Shaping a nanobody against a Pseudomonas syringae protein

A tyrosine on a strand of the beta-1,3-glucan biosynthesis protein from Pseudomonas syringae offered a binder both a ring to rest against and a hydroxyl for hydrogen bonding. Our nanobody was modelled over this residue and the nearby loops. All structures and binding effects here were computed, not measured.

Target: MKEASAFCKSAMPGAIKEVYANQYWVPFAHDYGGNYLGVDLDPEQRGTSGQVINFGRDEDERFVLALSMEAFVEWLVCQLESGNALIRDEDDGGRSLNIREPESYNFLDSLPVLFASQRDLPGDPA

Starting nanobody: EVQLVESGGGLVQPGGSLRLSCAASGRTSDIFQMGWFRQAPGQEREFVALIWRTYDIADYSDSAKGRFTISRDNAKNTVYLQMNSLKPEDTGVYFCAAIASGSREPEYWGQGTQVTVSS

Predicted structure:
Amino acid sequence: MKEASAFCKSAMPGAIKEVYANQYWVPFAHDYGGNYLGVDLDPEQRGTSGQVINFGRDEDERFVLALSMEAFVEWLVCQLESGNALIRDEDDGGRSLNIREPESYNFLDSLPVLFASQRDLPGDPA
Amino acid sequence: EVQLVESGGGLVQPGGSLRLSCAASGRTSDIFQMGWFRQAPGQEREFVALIWRTYDIADYSDSAKGRFTISRDNAKNTVYLQMNSLKPEDTGVYFCAAIASGSREPEYWGQGTQVTVSS
């Protein structure tokens, strides 16, 4: 077992409950290794119900990728149309999502760079 | 309270196969994932495989991909690990785990079943 109890951090302060797993995180994509993208229906105080997040056994830091599935799809379409995101057919018949910028090919591995700025958001309202 | 009972471990030659079972009993309604972890002597417990109770989603460690298959029978509250092409490095105690919502770690563990792969 990974020591996930030490690193279940919400990158956007106060947005995602800092637990290992939550039944109200509804997965819609995975990496086949226990890591997911999902819709968060049980956010922390400053989060939004329906926000899109990453989670899983290797996802020590969790990001809010979008405030809704609709916003996430719109964002993804923009990445695909601009050429920044690519969908590749895998040898086993599956598909994968890859990002050209920042210099990462795997989408889940790109999140700490793509969404880094949310770490700087204030944790408490002023 | 949830109890997890593993079975199916044993001694096998390299290249052989084993099928592990884990039956869950008690308050199983809060469990939404079940999985397998293993621990070799002097090593930390490591992830092997994970399956969702309600979604048709299974996930594997790099060492397990292509050789091991996790499956479930929800009517029996049971998960299985089919292990093929076993290698000596697969030797260890295999633990069933059940993951409940809101925990910082998997909440429930079985007693473990020994798997030994040696020539």

Numbering runs sequentially along each chain, without an antibody scheme. The binder's CDR2 loop covered that tyrosine, Tyr36, while CDR3 followed the target from Glu18 to Gln23. Each design changed the best binder so far, called the parent, and changes were carried forward only when they improved on it.

The first design made R104N in CDR3, where arginine hydrogen-bonded to the backbone of target Glu18. In the parent, this change was predicted to roughly preserve binding. Asparagine touched target Ser5 instead, suggesting that the original bond was dispensable.

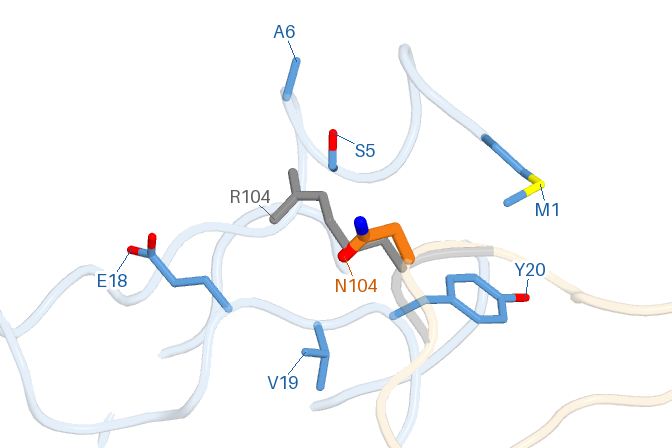
R104N near target Ser5 and Glu18, with the old side chain gray, the new one orange and target residues blue. Dashes in these pictures mark polar contacts in a single prediction; only those that persist from model to model count as bonds in the text.

Y55M and S103D altered a CDR2 tyrosine resting on target Pro27 and a CDR3 serine paired backbone to backbone with target Tyr20. This form was expected to grip less tightly. Both contacts survived, but binder Ile57 left target His30 and binder Asp59 lost its bond to target Gly33, so CDR2 may have shifted.

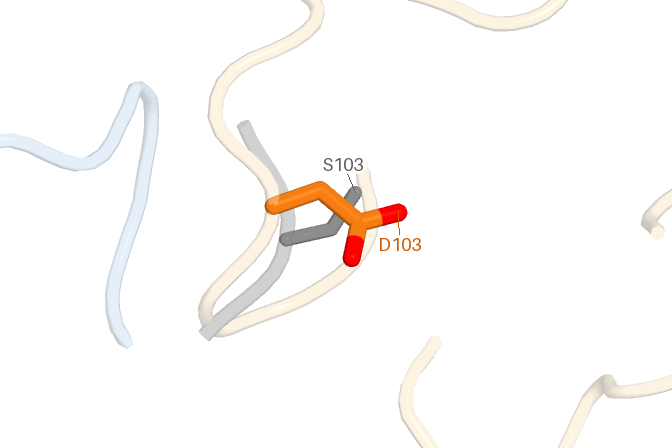
S103D, with no target residue close enough to draw.

F32G removed a CDR1 ring lying against target Ala21 and Asn22, while G102R replaced a CDR3 glycine whose backbone bonded to that alanine. Predicted affinity fell sharply, and the binder could not be placed reliably. Lost packing, crowding by arginine or both could have been responsible.

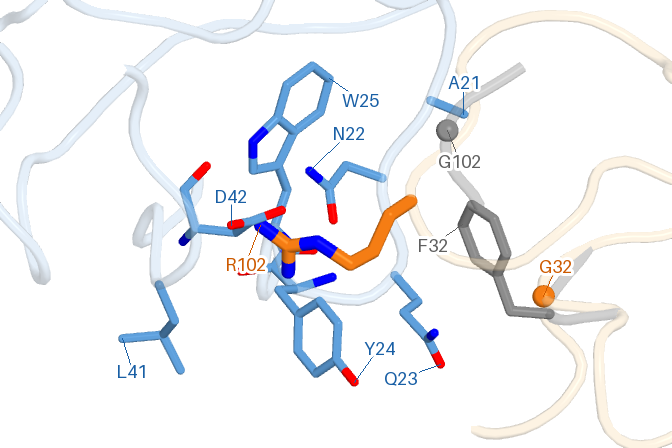
F32G and G102R laid onto the parent's pose, near target Ala21, Asn22 and Gln23.

Y55H changed the ring on target Pro27, and S101I changed a CDR3 serine that touched target Asn22 and bonded to the backbone of Gln23. By the model's reckoning, this was a far weaker binder, with no dependable pose. Isoleucine lacks serine's hydroxyl, a plausible cost, though histidine may also have contributed.

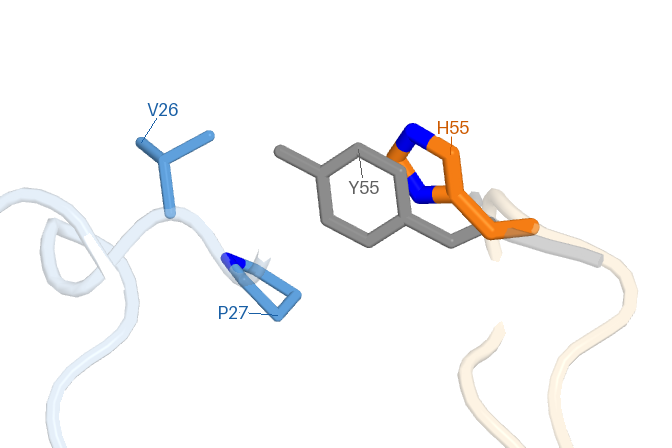
Y55H overlaid on the parent's pose beside target Val26 and Pro27.

Q33S came with D59A. The CDR1 glutamine only grazed target Tyr36, whereas the CDR2 aspartate hydrogen-bonded to target His30, Tyr36 and the backbone from Tyr32 to Gly34. Together the changes were predicted to loosen binding greatly. No convincing pose emerged, perhaps because alanine could not sustain that network.

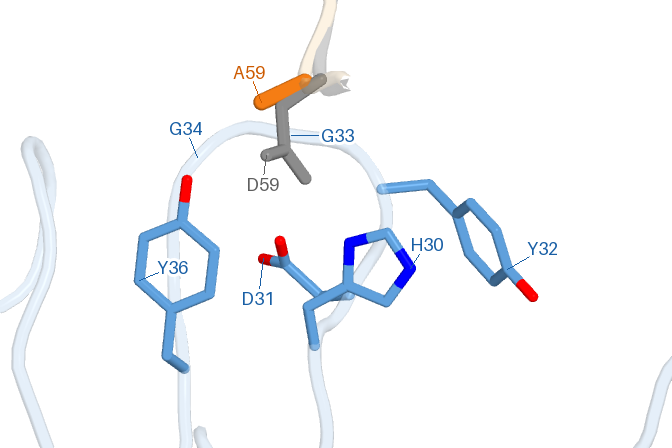
D59A laid onto the parent's pose, among target His30, Tyr32 and Tyr36.

F32V put a smaller, branched side chain in place of the ring on target Ala21 and Asn22. This form gripped more tightly in the model and became the parent. Valine met target Gln23, and binder Arg104 gained a salt bridge to target Glu18. Less bulk may have let the neighboring CDR3 settle better.

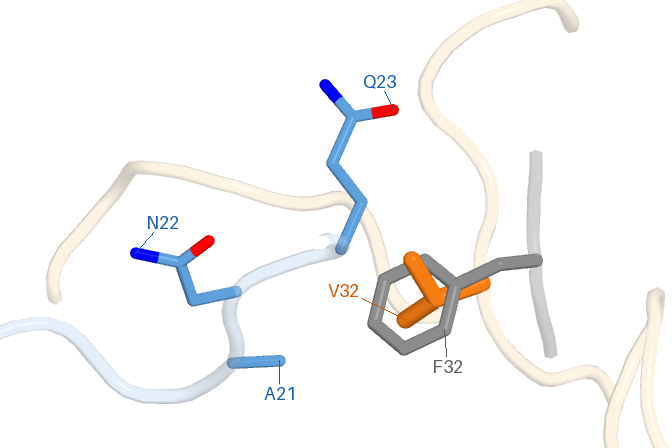
F32V beside target Ala21, Asn22 and Gln23.

Y55F took the hydroxyl off the ring on target Pro27, and I99P replaced a CDR3 isoleucine against target Tyr20. Predicted affinity went down. Both contacts remained and phenylalanine also reached target Val26, but the salt bridge disappeared. Proline may have strained the loop, or the hydroxyl may have mattered.

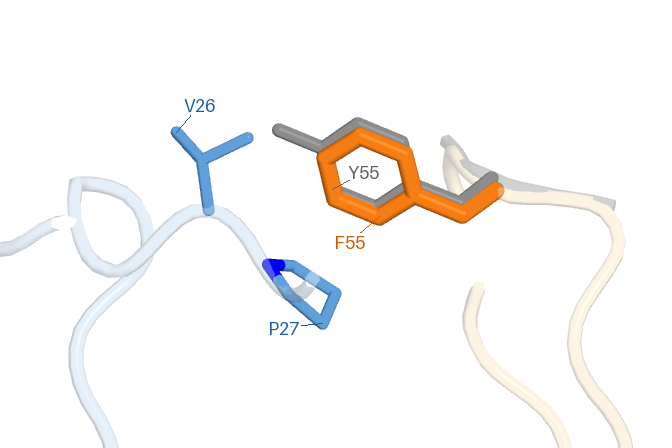
Y55F beside target Val26 and Pro27.

S103T and R104K changed the serine paired with target Tyr20 and the arginine bonded to target Phe7 and Glu18. The model judged this binder about as good as the parent. Threonine kept the backbone pairing, while lysine merely touched Glu18, implying that the salt bridge added little.

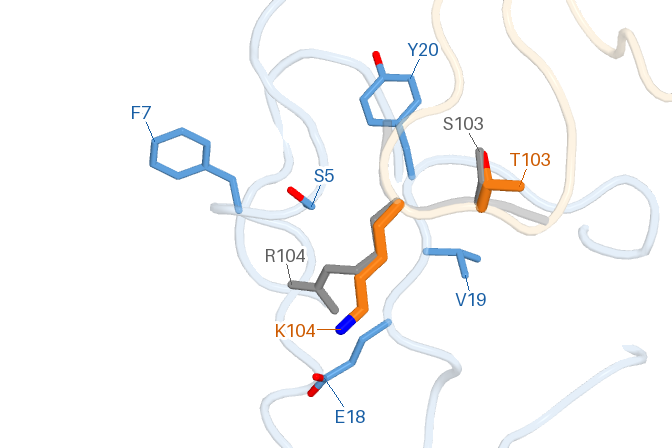
S103T and R104K near target Phe7, Glu18 and Tyr20.

Y55I and S103N revisited the ring on target Pro27 and the serine opposite target Tyr20. Built into the parent, they loosened computed binding substantially. Both new residues kept the old contacts, which left the loss unexplained.

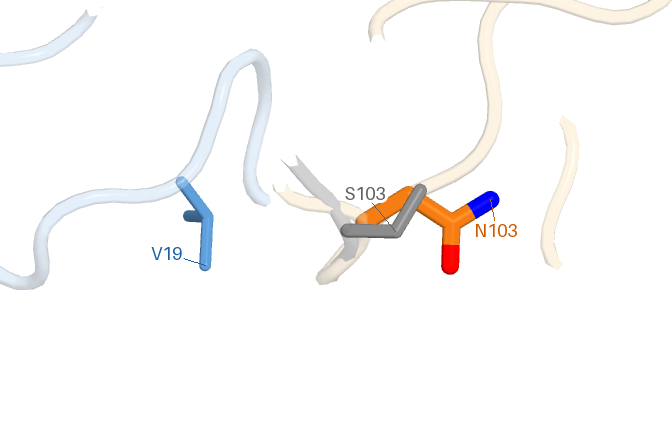
S103N beside target Val19.

Y55I, again at target Pro27, was next paired with D59W, replacing the aspartate bonded to target His30, Tyr36 and the loop between them. This form was predicted to grip far less tightly. Tryptophan lay against the loop and target Arg57 without those bonds, and binder framework residues Phe47 and Tyr60 lost contacts too. Its bulk may have pushed the surfaces apart.

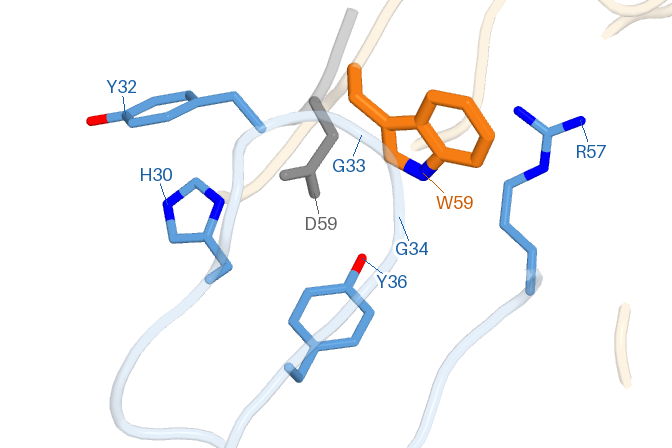
D59W among target His30, Tyr32, Tyr36 and Arg57.

S101N alone lengthened the polar residue nestled against target Asn22 and Gln23. Predicted affinity dropped. Asparagine still bonded to the Gln23 backbone, but the Asn22 contact and binder Arg104's salt bridge were gone, hinting at a poorer fit.

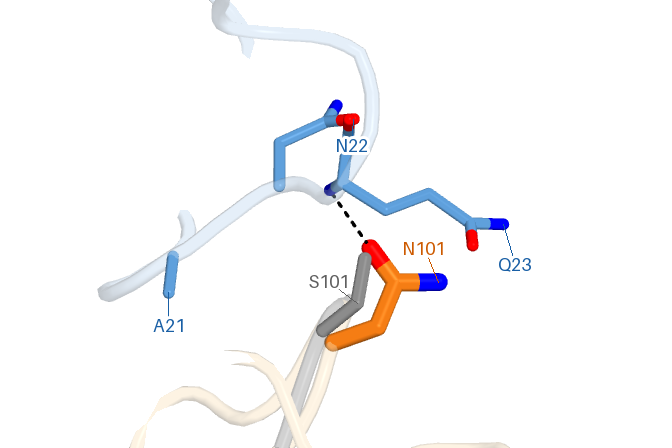
S101N near target Ala21, Asn22 and Gln23.

V32F restored the ring where valine touched target Gln23, and A100P replaced a CDR3 alanine that just brushed target Ala21. By the model's reckoning, the binder was weaker. Phenylalanine spanned target Ala21 to Gln23, proline made little contact, and the salt bridge was lost. This fitted the earlier preference for valine, though proline's share was unknown.

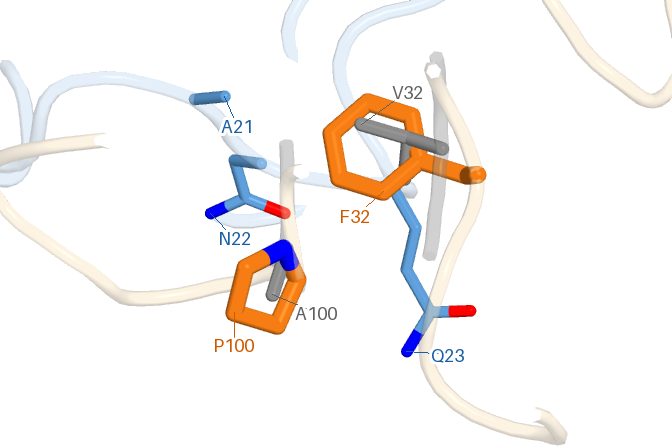
V32F and A100P beside target Ala21, Asn22 and Gln23.

W52M replaced a CDR2 tryptophan that lay on target Pro27, Tyr36 and Phe55 and hydrogen-bonded to the tyrosine, while P106F replaced a CDR3 proline on target Tyr20. The pair tightened predicted binding, and this design became the parent. Both kept their packing partners, although that hydrogen bond and Arg104's salt bridge vanished. Binder Ile57 now reached target Tyr36, and binder Ile99 reached target Ala21. Flexible methionine, the new aromatic ring or both may have improved the nonpolar fit.

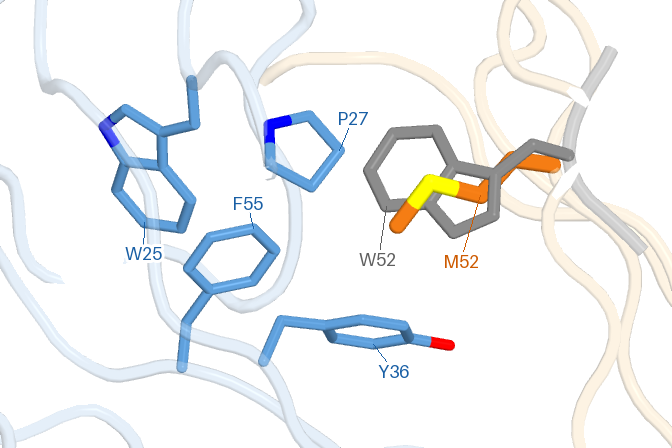
W52M among target Trp25, Pro27, Tyr36 and Phe55.

D59G and G102R changed the aspartate bonded around target His30 and Tyr36 and the glycine paired with target Ala21. This form was expected to grip far more weakly, and its placement was uncertain. Losing the aspartate's network was a likely factor, though arginine could have added to the damage.

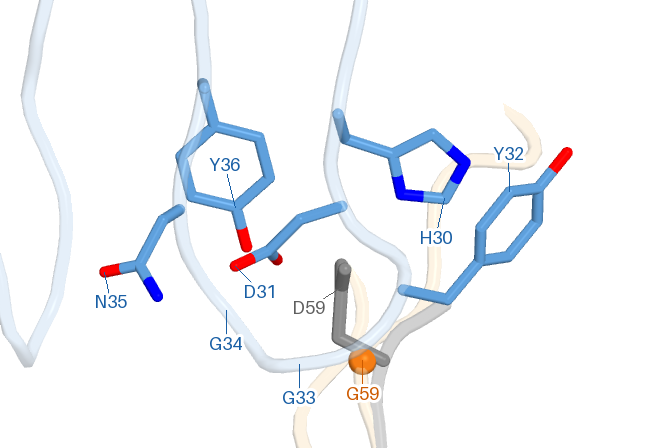
D59G overlaid on the parent's pose, with target residues His30 through Tyr36.

G102N alone gave a side chain to the glycine opposite target Ala21. Predicted affinity stayed about level. Asparagine kept the backbone bond and added one to target Asn22, whose benefit may have been offset by the cost of shedding water.

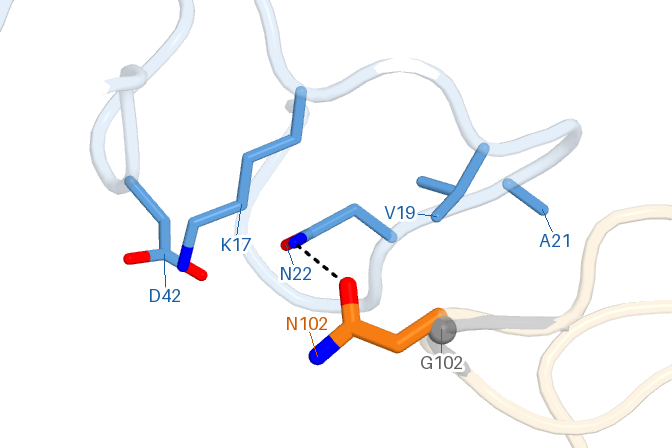
G102N near target Ala21, Asn22 and Asp42.

S101A removed the hydroxyl from the serine bonded to the backbone of target Gln23. The model rated this a much weaker binder. Alanine still touched Gln23 but lost the bond and the contact with target Asn22, suggesting that the hydroxyl mattered.

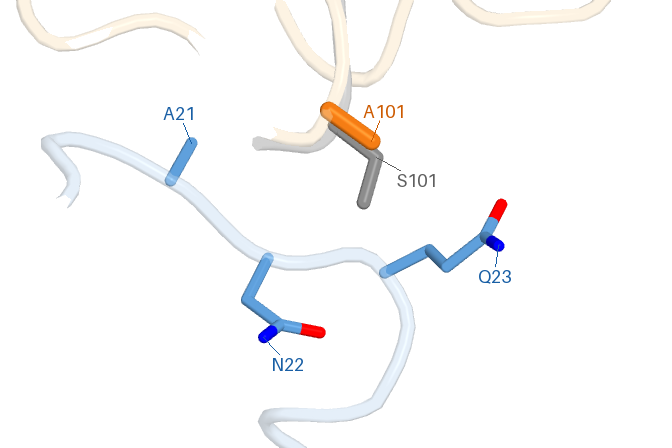
S101A beside target Ala21, Asn22 and Gln23.

S101R put a long, charged side chain where serine met target Asn22 and Gln23. The change greatly loosened predicted binding. No reliable pose was found, possibly because arginine could not fit the space.

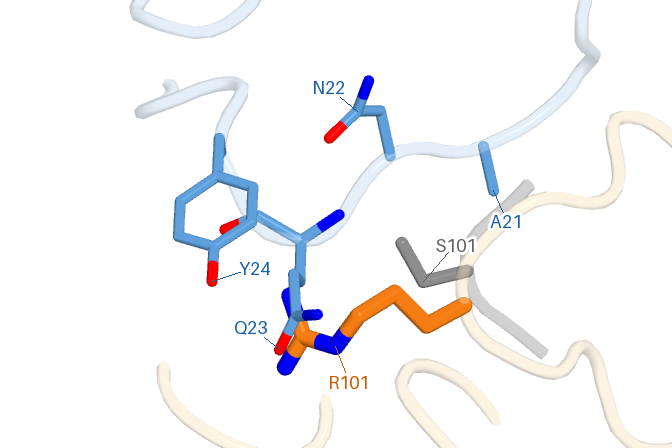
S101R laid onto the parent's pose, near target Ala21 through Tyr24.

The best design overall carried F32V, W52M and P106F. It was predicted to bind far better than the starting nanobody, with moderate confidence in the modelled interface.

Final nanobody: EVQLVESGGGLVQPGGSLRLSCAASGRTSDIVQMGWFRQAPGQEREFVALIMRTYDIADYSDSAKGRFTISRDNAKNTVYLQMNSLKPEDTGVYFCAAIASGSREFEYWGQGTQVTVSS

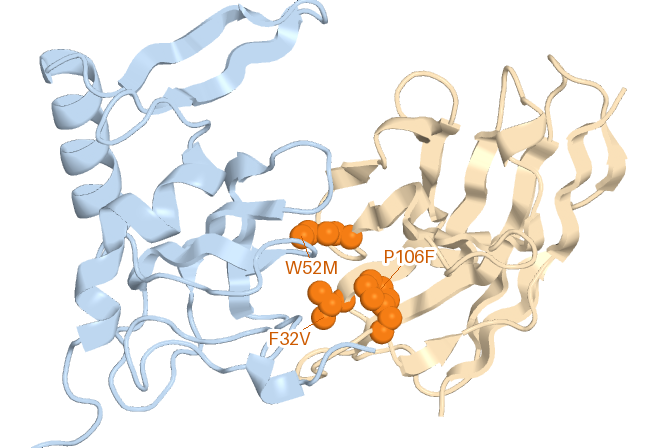
The whole complex, with the target pale blue, the binder pale orange and the side chains changed by F32V, W52M and P106F as orange spheres.

For this target, the predictions favored keeping two small polar binder residues: Asp59, facing target His30, Tyr36 and the loop between them, and Ser101, facing the backbone of target Gln23. The case for serine was more direct, since the aspartate was never changed alone. Around them, the predictions favored nonpolar packing, with a compact valine at binder position 32 and, tested only together, Met52 on the target's Pro27, Tyr36 and Phe55 patch and Phe106 on its Tyr20.

Binder positions 102 to 104 mostly bonded to the target's backbone and accepted some polar substitutions without predicted gain. The changes to avoid were replacing Ser101 or Asp59 and, on the evidence of paired changes only, replacing Tyr55, putting arginine at 102 or adding proline at 99 or 100.